Scientist: The target is a DinB-like domain-containing protein from Kyanoviridae: MSLTYEKIPYSLSCLSQCLVKLEKCLTPDLLTPKYREENESNPMYGHCYHTTQAMYYLLDTDTLDIMSADDWRGEKHWWLRDREIDYDIDLTSEQYYLIDKKPPYLDGKISKWYGWKGRPHGRTLKLIKKMQPDIANIKIMYYN

The starting minibinder is: MLEELLKKLADSIEEKPSSEPGKKIIEFRMKLTEKGMREIIEVAKEEGVKSQVHGAGQGKAGLYIDTENNIQNIIYEPEEN

Colleague: All structures and outcomes here are computed, and none has been checked by experiment.

Scientist: What does Leu32Glu/Ala56Lys/Tyr76Leu do to the binder? Tyr76 rests against target Leu12, while Leu32 and Ala56 graze target Leu12 and Leu19, respectively.

Colleague: The modelled interface deteriorates sharply, so the starting design remains the parent. The variant cannot be placed reliably. Charges beside those leucines may be unwelcome, though the three substitutions cannot be judged separately.

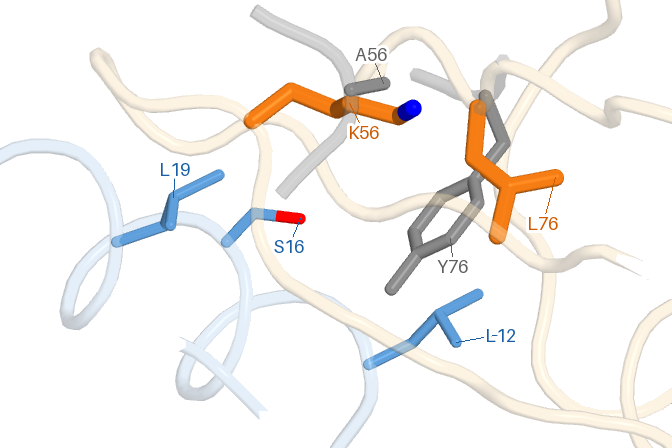
Ala56Lys and Tyr76Leu, laid onto the parent's pose near target Leu12, Ser16 and Leu19, with old side chains gray, new ones orange and target residues blue. Dashes in these pictures mark polar contacts in a single prediction; only those that persist from model to model count as bonds in the text.

Scientist: And Thr33Ser/Lys50Tyr/Pro78Tyr? Thr33 brushes target Leu12, Lys50 forms a salt bridge with target Asp86 near Arg81, and Pro78 meets target Leu12 and Ser13.

Colleague: The modelled interface is much worse. The binder shifts, with Tyr50 reaching target Asp88 and Tyr105, Tyr78 touching Ser13 and Ser33 making no lasting contact. Losing the salt bridge may contribute.

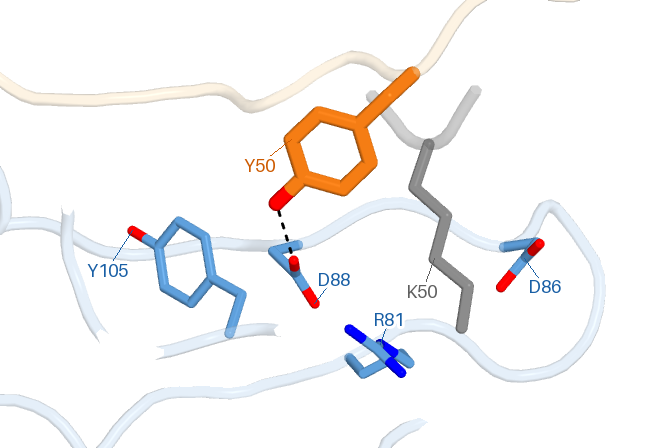
Lys50Tyr with target Arg81, Asp86, Asp88 and Tyr105.

Scientist: What about Met37Ile, in the binder's second helix? The methionine lies against target Leu12.

Colleague: The modelled interface improves, and this variant becomes the parent. Ile37 keeps that contact. Binder Ile41 now joins it on Leu12, and Glu34 gains a hydrogen bond to the target's Ser13 backbone, although Tyr76 leaves Leu12. A shorter, branched hydrophobic side chain probably lets the helix settle more snugly.

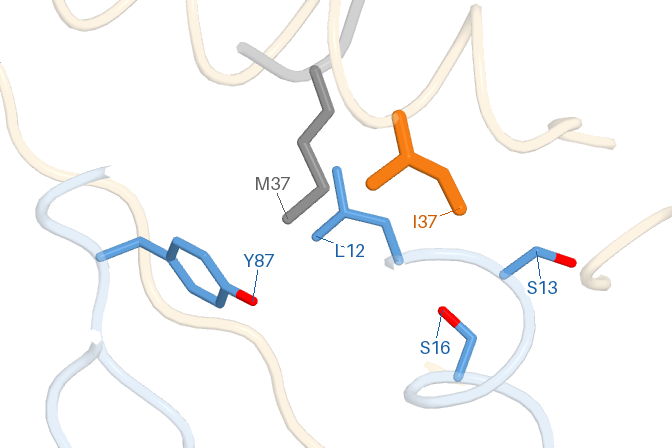
Met37Ile with target Leu12, Ser13, Ser16 and Tyr87.

Scientist: Lys50Glu reverses a charge. In this parent, the lysine pairs with target Asp86, touches Tyr87 and sits near Arg81.

Colleague: It causes a large deterioration in the modelled interface, leaving no dependable pose. Repulsion from Asp86 probably outweighs any attraction to Arg81.

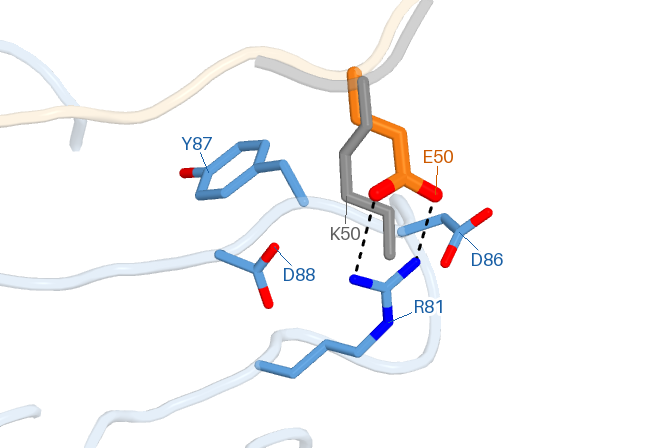
Lys50Glu with target Arg81, Asp86, Tyr87 and Asp88.

Scientist: How does Glu34Ile fare? The glutamate contacts target Ser11 and Leu12 and hydrogen-bonds to the backbone of Leu12 and Ser13.

Colleague: The modelled interface deteriorates badly, and the binder's placement becomes uncertain. A carboxylate suits the exposed backbone NH groups at the start of a target helix. Isoleucine cannot accept their hydrogen bonds, which likely explains the loss.

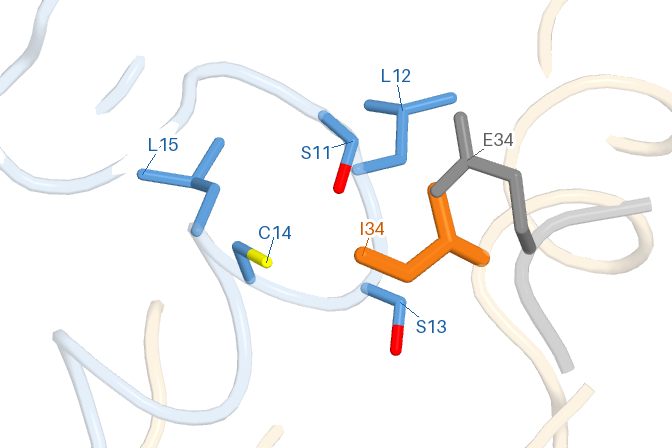
Glu34Ile, laid onto the parent's pose beside target Ser11, Leu12 and Ser13.

Scientist: And Val53His, in the binder's third strand? The valine touches target Leu19 and Tyr87, and its backbone pairs with Asp88 and Asp90.

Colleague: The modelled interface suffers greatly. His53 instead contacts target Asp88 and Tyr105 and hydrogen-bonds to Tyr97. Its backbone pairing is gone, as is binder Lys50's salt bridge. The larger, polar ring seems to fit poorly where valine sat.

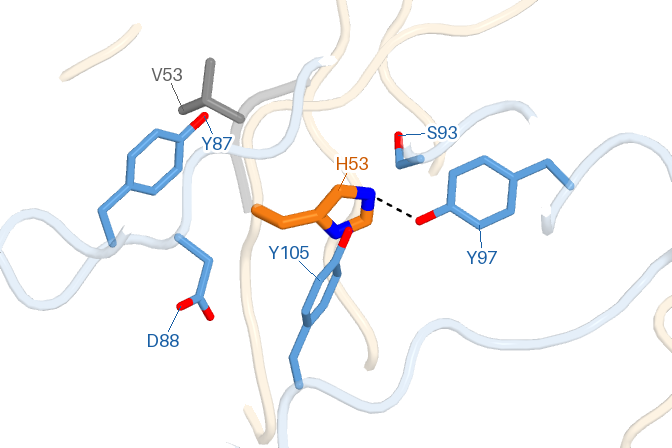
Val53His, with the parent laid onto the new pose, near target Tyr87, Asp88, Tyr97 and Tyr105.

Scientist: What happens with Ser51Pro/Gln52Pro/Gln72Lys? Ser51 pairs with the target's Asp88 backbone. Gln52 touches target Asp88, Asp90 and Tyr105, with hydrogen bonds to Ser93, Tyr97 and the Asp90 backbone. Gln72 has no regular partner.

Colleague: The modelled interface deteriorates severely. In a shifted pose, Pro51 only skims target Asp86, Pro52 takes a backbone hydrogen bond with Asp88, and Lys72 stays free. Proline lacks a backbone NH, so consecutive prolines plausibly weaken strand pairing.

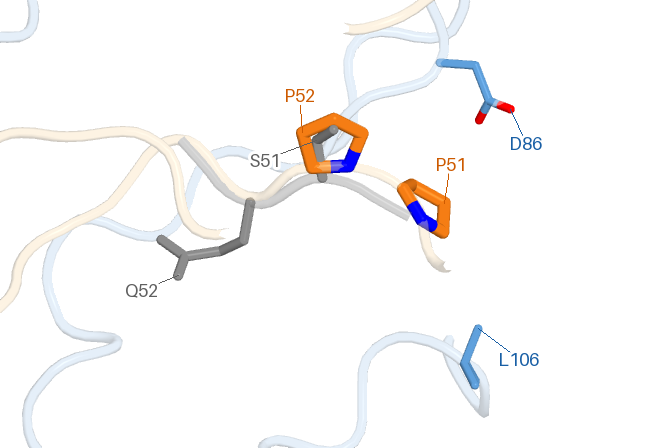
Ser51Pro and Gln52Pro, with the parent laid onto the new pose, near target Asp86 and Leu106.

Scientist: What does Ile37Glu do at the contact with target Leu12?

Colleague: The modelled interface is far poorer, with no convincing arrangement of the chains. Methionine and isoleucine both offer Leu12 a nonpolar surface, whereas glutamate would probably have to shed water with nothing to compensate its charge.

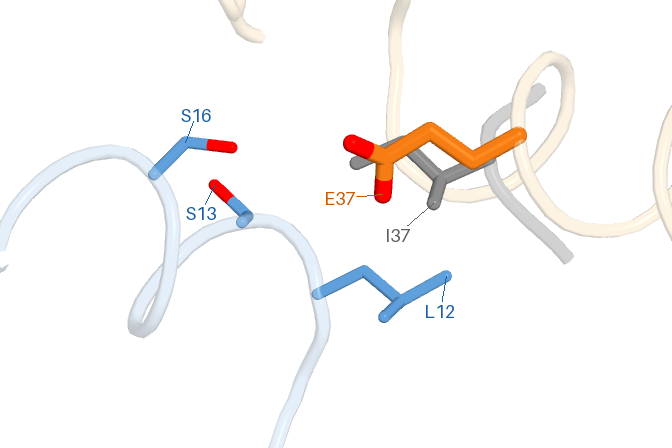
Ile37Glu with target Leu12, Ser13 and Ser16.

Scientist: And Glu34Pro/Ile37Arg/Ala56Ser? Glu34 bonds to the target's Leu12 and Ser13 backbone, Ile37 covers Leu12, and Ala56 grazes target Glu23.

Colleague: Again the modelled interface deteriorates heavily, without a trustworthy pose. Losing the carboxylate and putting a charge against Leu12 both echo earlier single substitutions. Ser56's share is unknown.

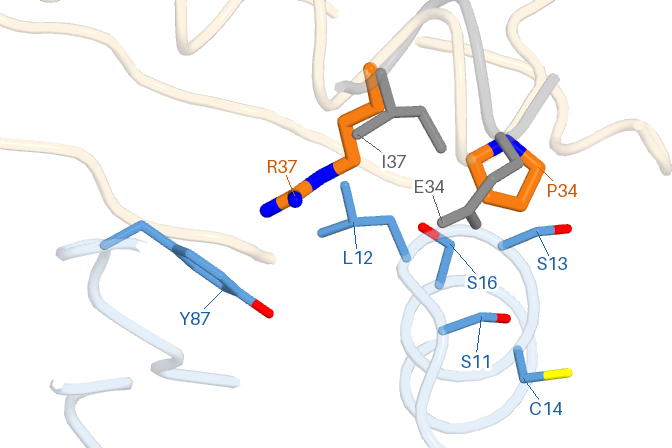
Glu34Pro and Ile37Arg, laid onto the parent's pose near target Ser11, Leu12, Ser13 and Tyr87.

Scientist: Glu79Thr changes a loop residue that only brushes target Ser13. What follows?

Colleague: A large deterioration of the modelled interface. Thr79 makes no persistent contact, and binder Gln52, Val53 and Gly57 lose interactions with target Asp90, Leu19 and Glu23, respectively. The local contacts don't explain so large an effect.

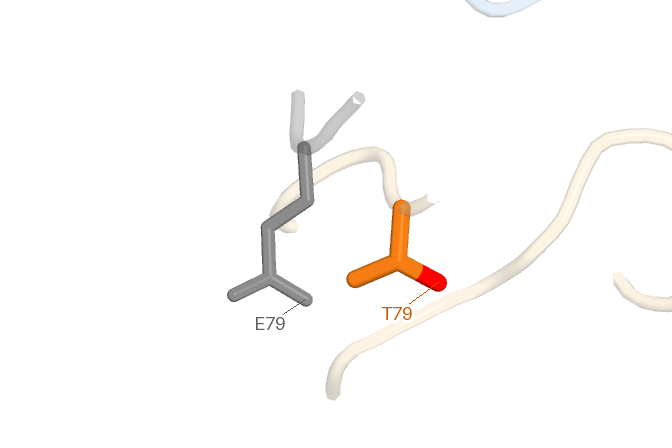
Glu79Thr, with no target residue close enough to draw.

Scientist: What about Gly55Phe? The glycine lightly touches target Leu19, Glu23, Leu91 and Glu94.

Colleague: The modelled interface worsens drastically. Phe55 lies against target Tyr97, the binder moves, and its Ile41 loses target Leu12. The ring is probably too bulky for the space around the glycine.

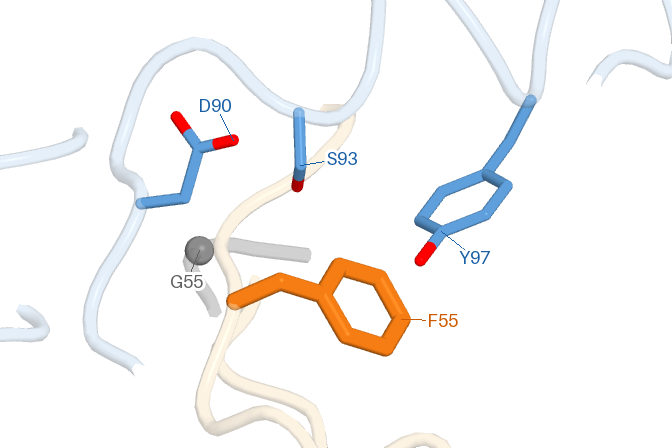
Gly55Phe, with the parent laid onto the new pose, near target Asp90, Ser93 and Tyr97.

Scientist: And Lys45Val/Tyr64Trp/Pro78Tyr? Lys45 hydrogen-bonds to the target's Ile85 backbone, Tyr64 leans on target Tyr97, and Pro78 on target Ser16.

Colleague: The modelled interface deteriorates steeply, and no reliable pose emerges. Valine cannot make lysine's hydrogen bond, and the larger aromatics may crowd their sites, but the cause is unresolved.

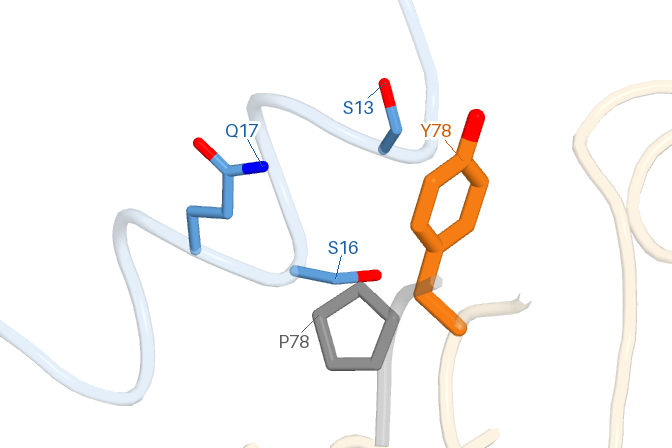
Pro78Tyr with target Ser13, Ser16 and Gln17.

Scientist: How about Glu20Ala/Ser51Asp/Pro78Leu? Glu20 forms a salt bridge with target Lys102, Ser51 pairs with the target's Asp88 backbone, and Pro78 meets target Ser16.

Colleague: The modelled interface ends up much worse. The pose changes, Ala20 loses contact, and Leu78 touches target Ser13 and Gln17. Asp51 contacts target Tyr105 but sits near the negative Asp88. That repulsion and the missing salt bridge could both matter.

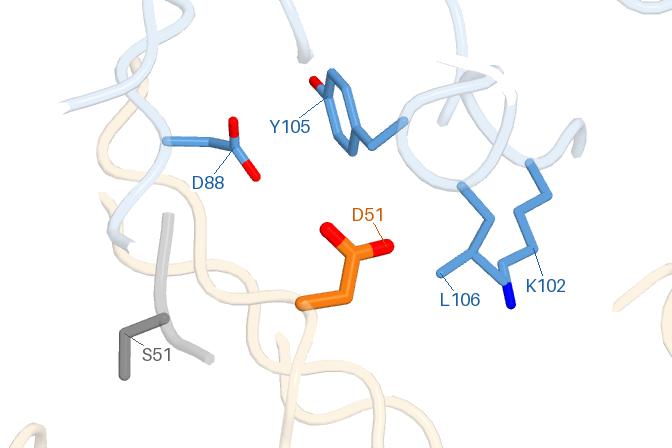
Ser51Asp, with the parent laid onto the new pose, near target Asp88, Lys102 and Tyr105.

Scientist: What does Gly48Lys/Gln52Phe/Gly55Ser do? Gly48 has no regular partner, Gln52 hydrogen-bonds to target Asp90, Ser93 and Tyr97, and Gly55 skims target Leu19, Glu23, Leu91 and Glu94.

Colleague: The modelled interface improves, making this the new parent. Lys48 stays free. Phe52 rests on target Tyr87 and pairs with the Asp88 backbone, while Ser55 hydrogen-bonds to target Ser93 and the backbone of Asp90 and Leu91.

The binder's strand appears to slip by one residue. Its His54 takes over Val53's backbone pairing and reaches target Leu15 and Ser16, while Val53 moves to target Tyr105. These gains seem to outweigh losing Lys50's salt bridge, though no single substitution can take the credit.

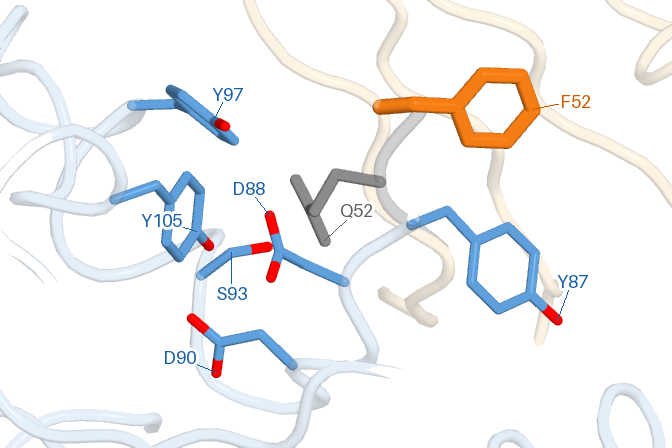
Gln52Phe with target Tyr87, Asp88, Asp90, Ser93, Tyr97 and Tyr105.

Scientist: And Lys45Val alone? The lysine now makes only glancing contact with target Ile85.

Colleague: The modelled interface deteriorates sharply, and the pose is uncertain. So faint a contact doesn't explain that. Valine's low helix propensity might unsettle the binder's second helix.

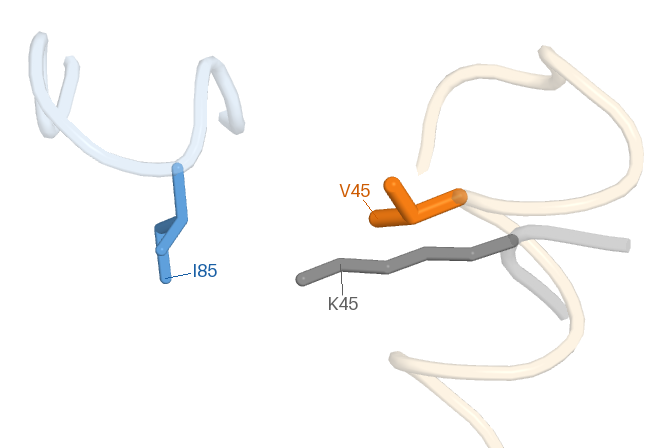
Lys45Val beside target Ile85.

Scientist: What about Ser19Ala/Asp66Ser/Glu80Lys? Ser19 and Glu80 brush target Asp100 and Gln17, respectively, and Asp66 forms a salt bridge with target Lys102.

Colleague: The modelled interface is essentially unchanged, so the parent stays. Ala19 contacts Asp100 and bonds to it through its own backbone, Lys80 still grazes Gln17, and Ser66 loses contact. That salt bridge may be dispensable, or the new contacts may offset it.

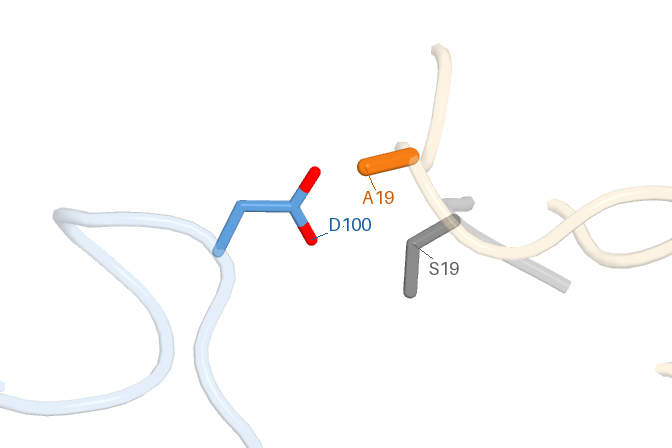
Ser19Ala beside target Asp100.

Scientist: And Ile37Leu/His54Lys/Ser55Ile? Ile37 covers target Leu12. His54 nestles among target Leu15, Leu19 and Tyr87, hydrogen-bonds to Ser16 and Tyr87, and pairs with the Asp88 and Asp90 backbone. Ser55 bonds to target Asp90, Leu91 and Ser93.

Colleague: The modelled interface deteriorates greatly. In the shifted pose, Leu37 keeps Leu12 and adds Tyr87, but Lys54 only skims Asp88 and Asp90, and Ile55 only Asp90 and Ser93. The lost hydrogen bonds at 54 and 55 are the likelier cause.

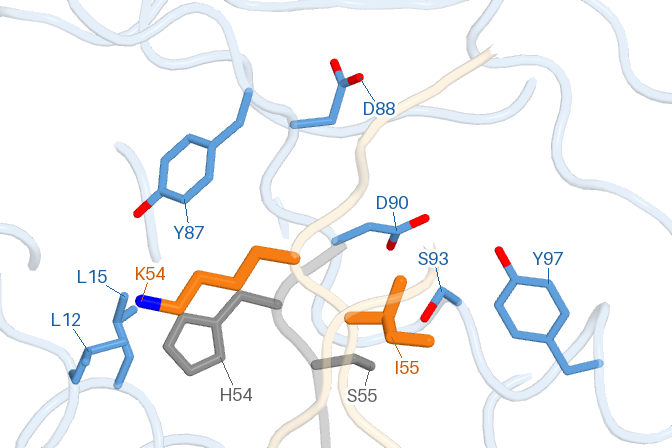
His54Lys and Ser55Ile with target Leu15, Tyr87, Asp88, Asp90 and Ser93.

Scientist: How does Val53Glu/Ser55Glu/Tyr64Ile fare? Val53 touches target Asp90 and Tyr105, Ser55 bonds to target Asp90, Leu91 and Ser93, and Tyr64 meets target Tyr97.

Colleague: The modelled interface is far worse, with no credible placement. The glutamates may be repelled by the acidic target strand, and Ile64 gives up an aromatic contact.

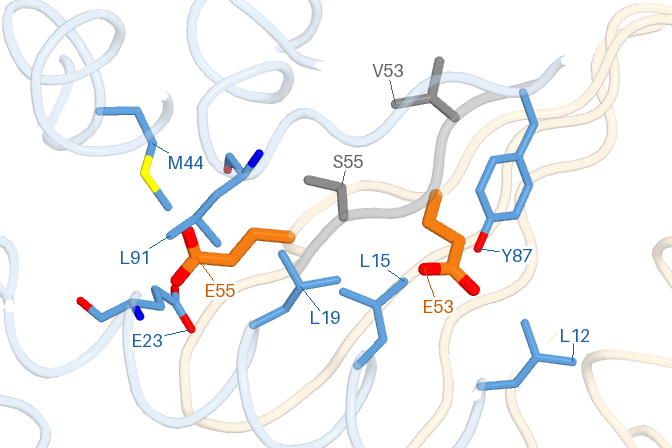
Val53Glu and Ser55Glu, laid onto the parent's pose near target Leu19, Glu23, Tyr87 and Leu91.

Scientist: And Glu80Ala, where the glutamate just reaches target Gln17?

Colleague: The modelled interface holds about level, and the parent is kept. Ala80 has no lasting contact. With lysine also tolerated in an earlier combination, this position probably contributes little.

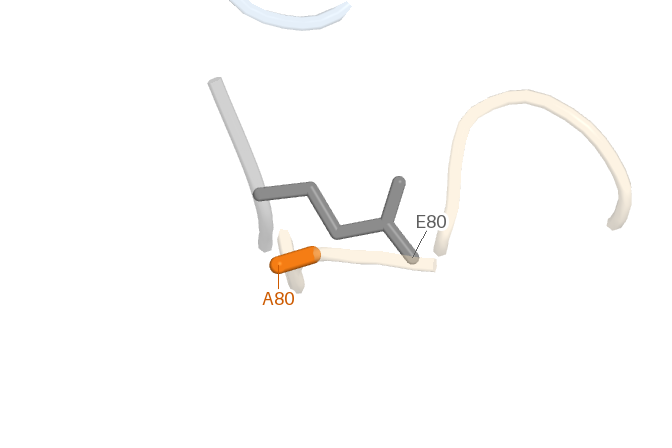
Glu80Ala, with the parent laid onto the new pose and no target residue close enough to draw.

Scientist: Which design is best overall?

Colleague: The one carrying Met37Ile/Gly48Lys/Gln52Phe/Gly55Ser, whose modelled interface is confidently predicted and far better than the starting design's. Its sequence is: MLEELLKKLADSIEEKPSSEPGKKIIEFRMKLTEKGIREIIEVAKEEKVKSFVHSAGQGKAGLYIDTENNIQNIIYEPEEN

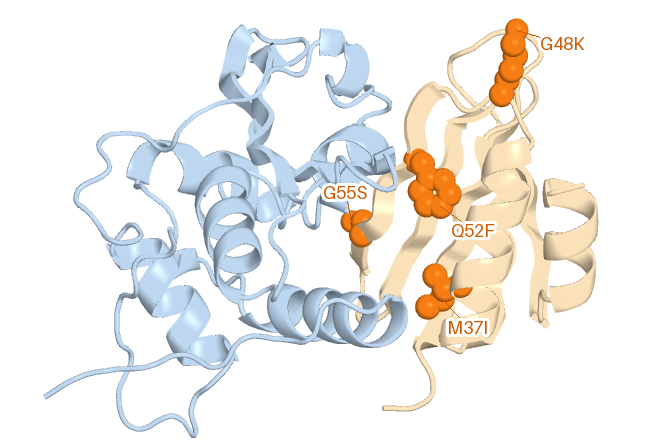
The whole final complex, with the target pale blue, the binder pale orange and side chains that differ from the start as orange spheres.

Scientist: So what does this target want from a binder?

Colleague: The predictions favor two main attachments. One is a helix against target Leu12, with hydrophobic Ile37 and Ile41 covering the leucine and Glu34 accepting backbone hydrogen bonds. The other is a strand paired with target Asp88 and Asp90. It carries aromatic Phe52 against target Tyr87, compact Val53 against Tyr105, His54 combining packing with hydrogen bonds near Leu15 and Ser16, and small, polar Ser55 beside Ser93.

They disfavor charge at binder position 37, losing the carboxylate at 34 and bulk at 55. Prolines or acids in the pairing strand also look risky, although much of that evidence comes from combined substitutions. Position 80 appears permissive, but light contact doesn't guarantee freedom, and the predictions favor keeping Lys45 and Glu79.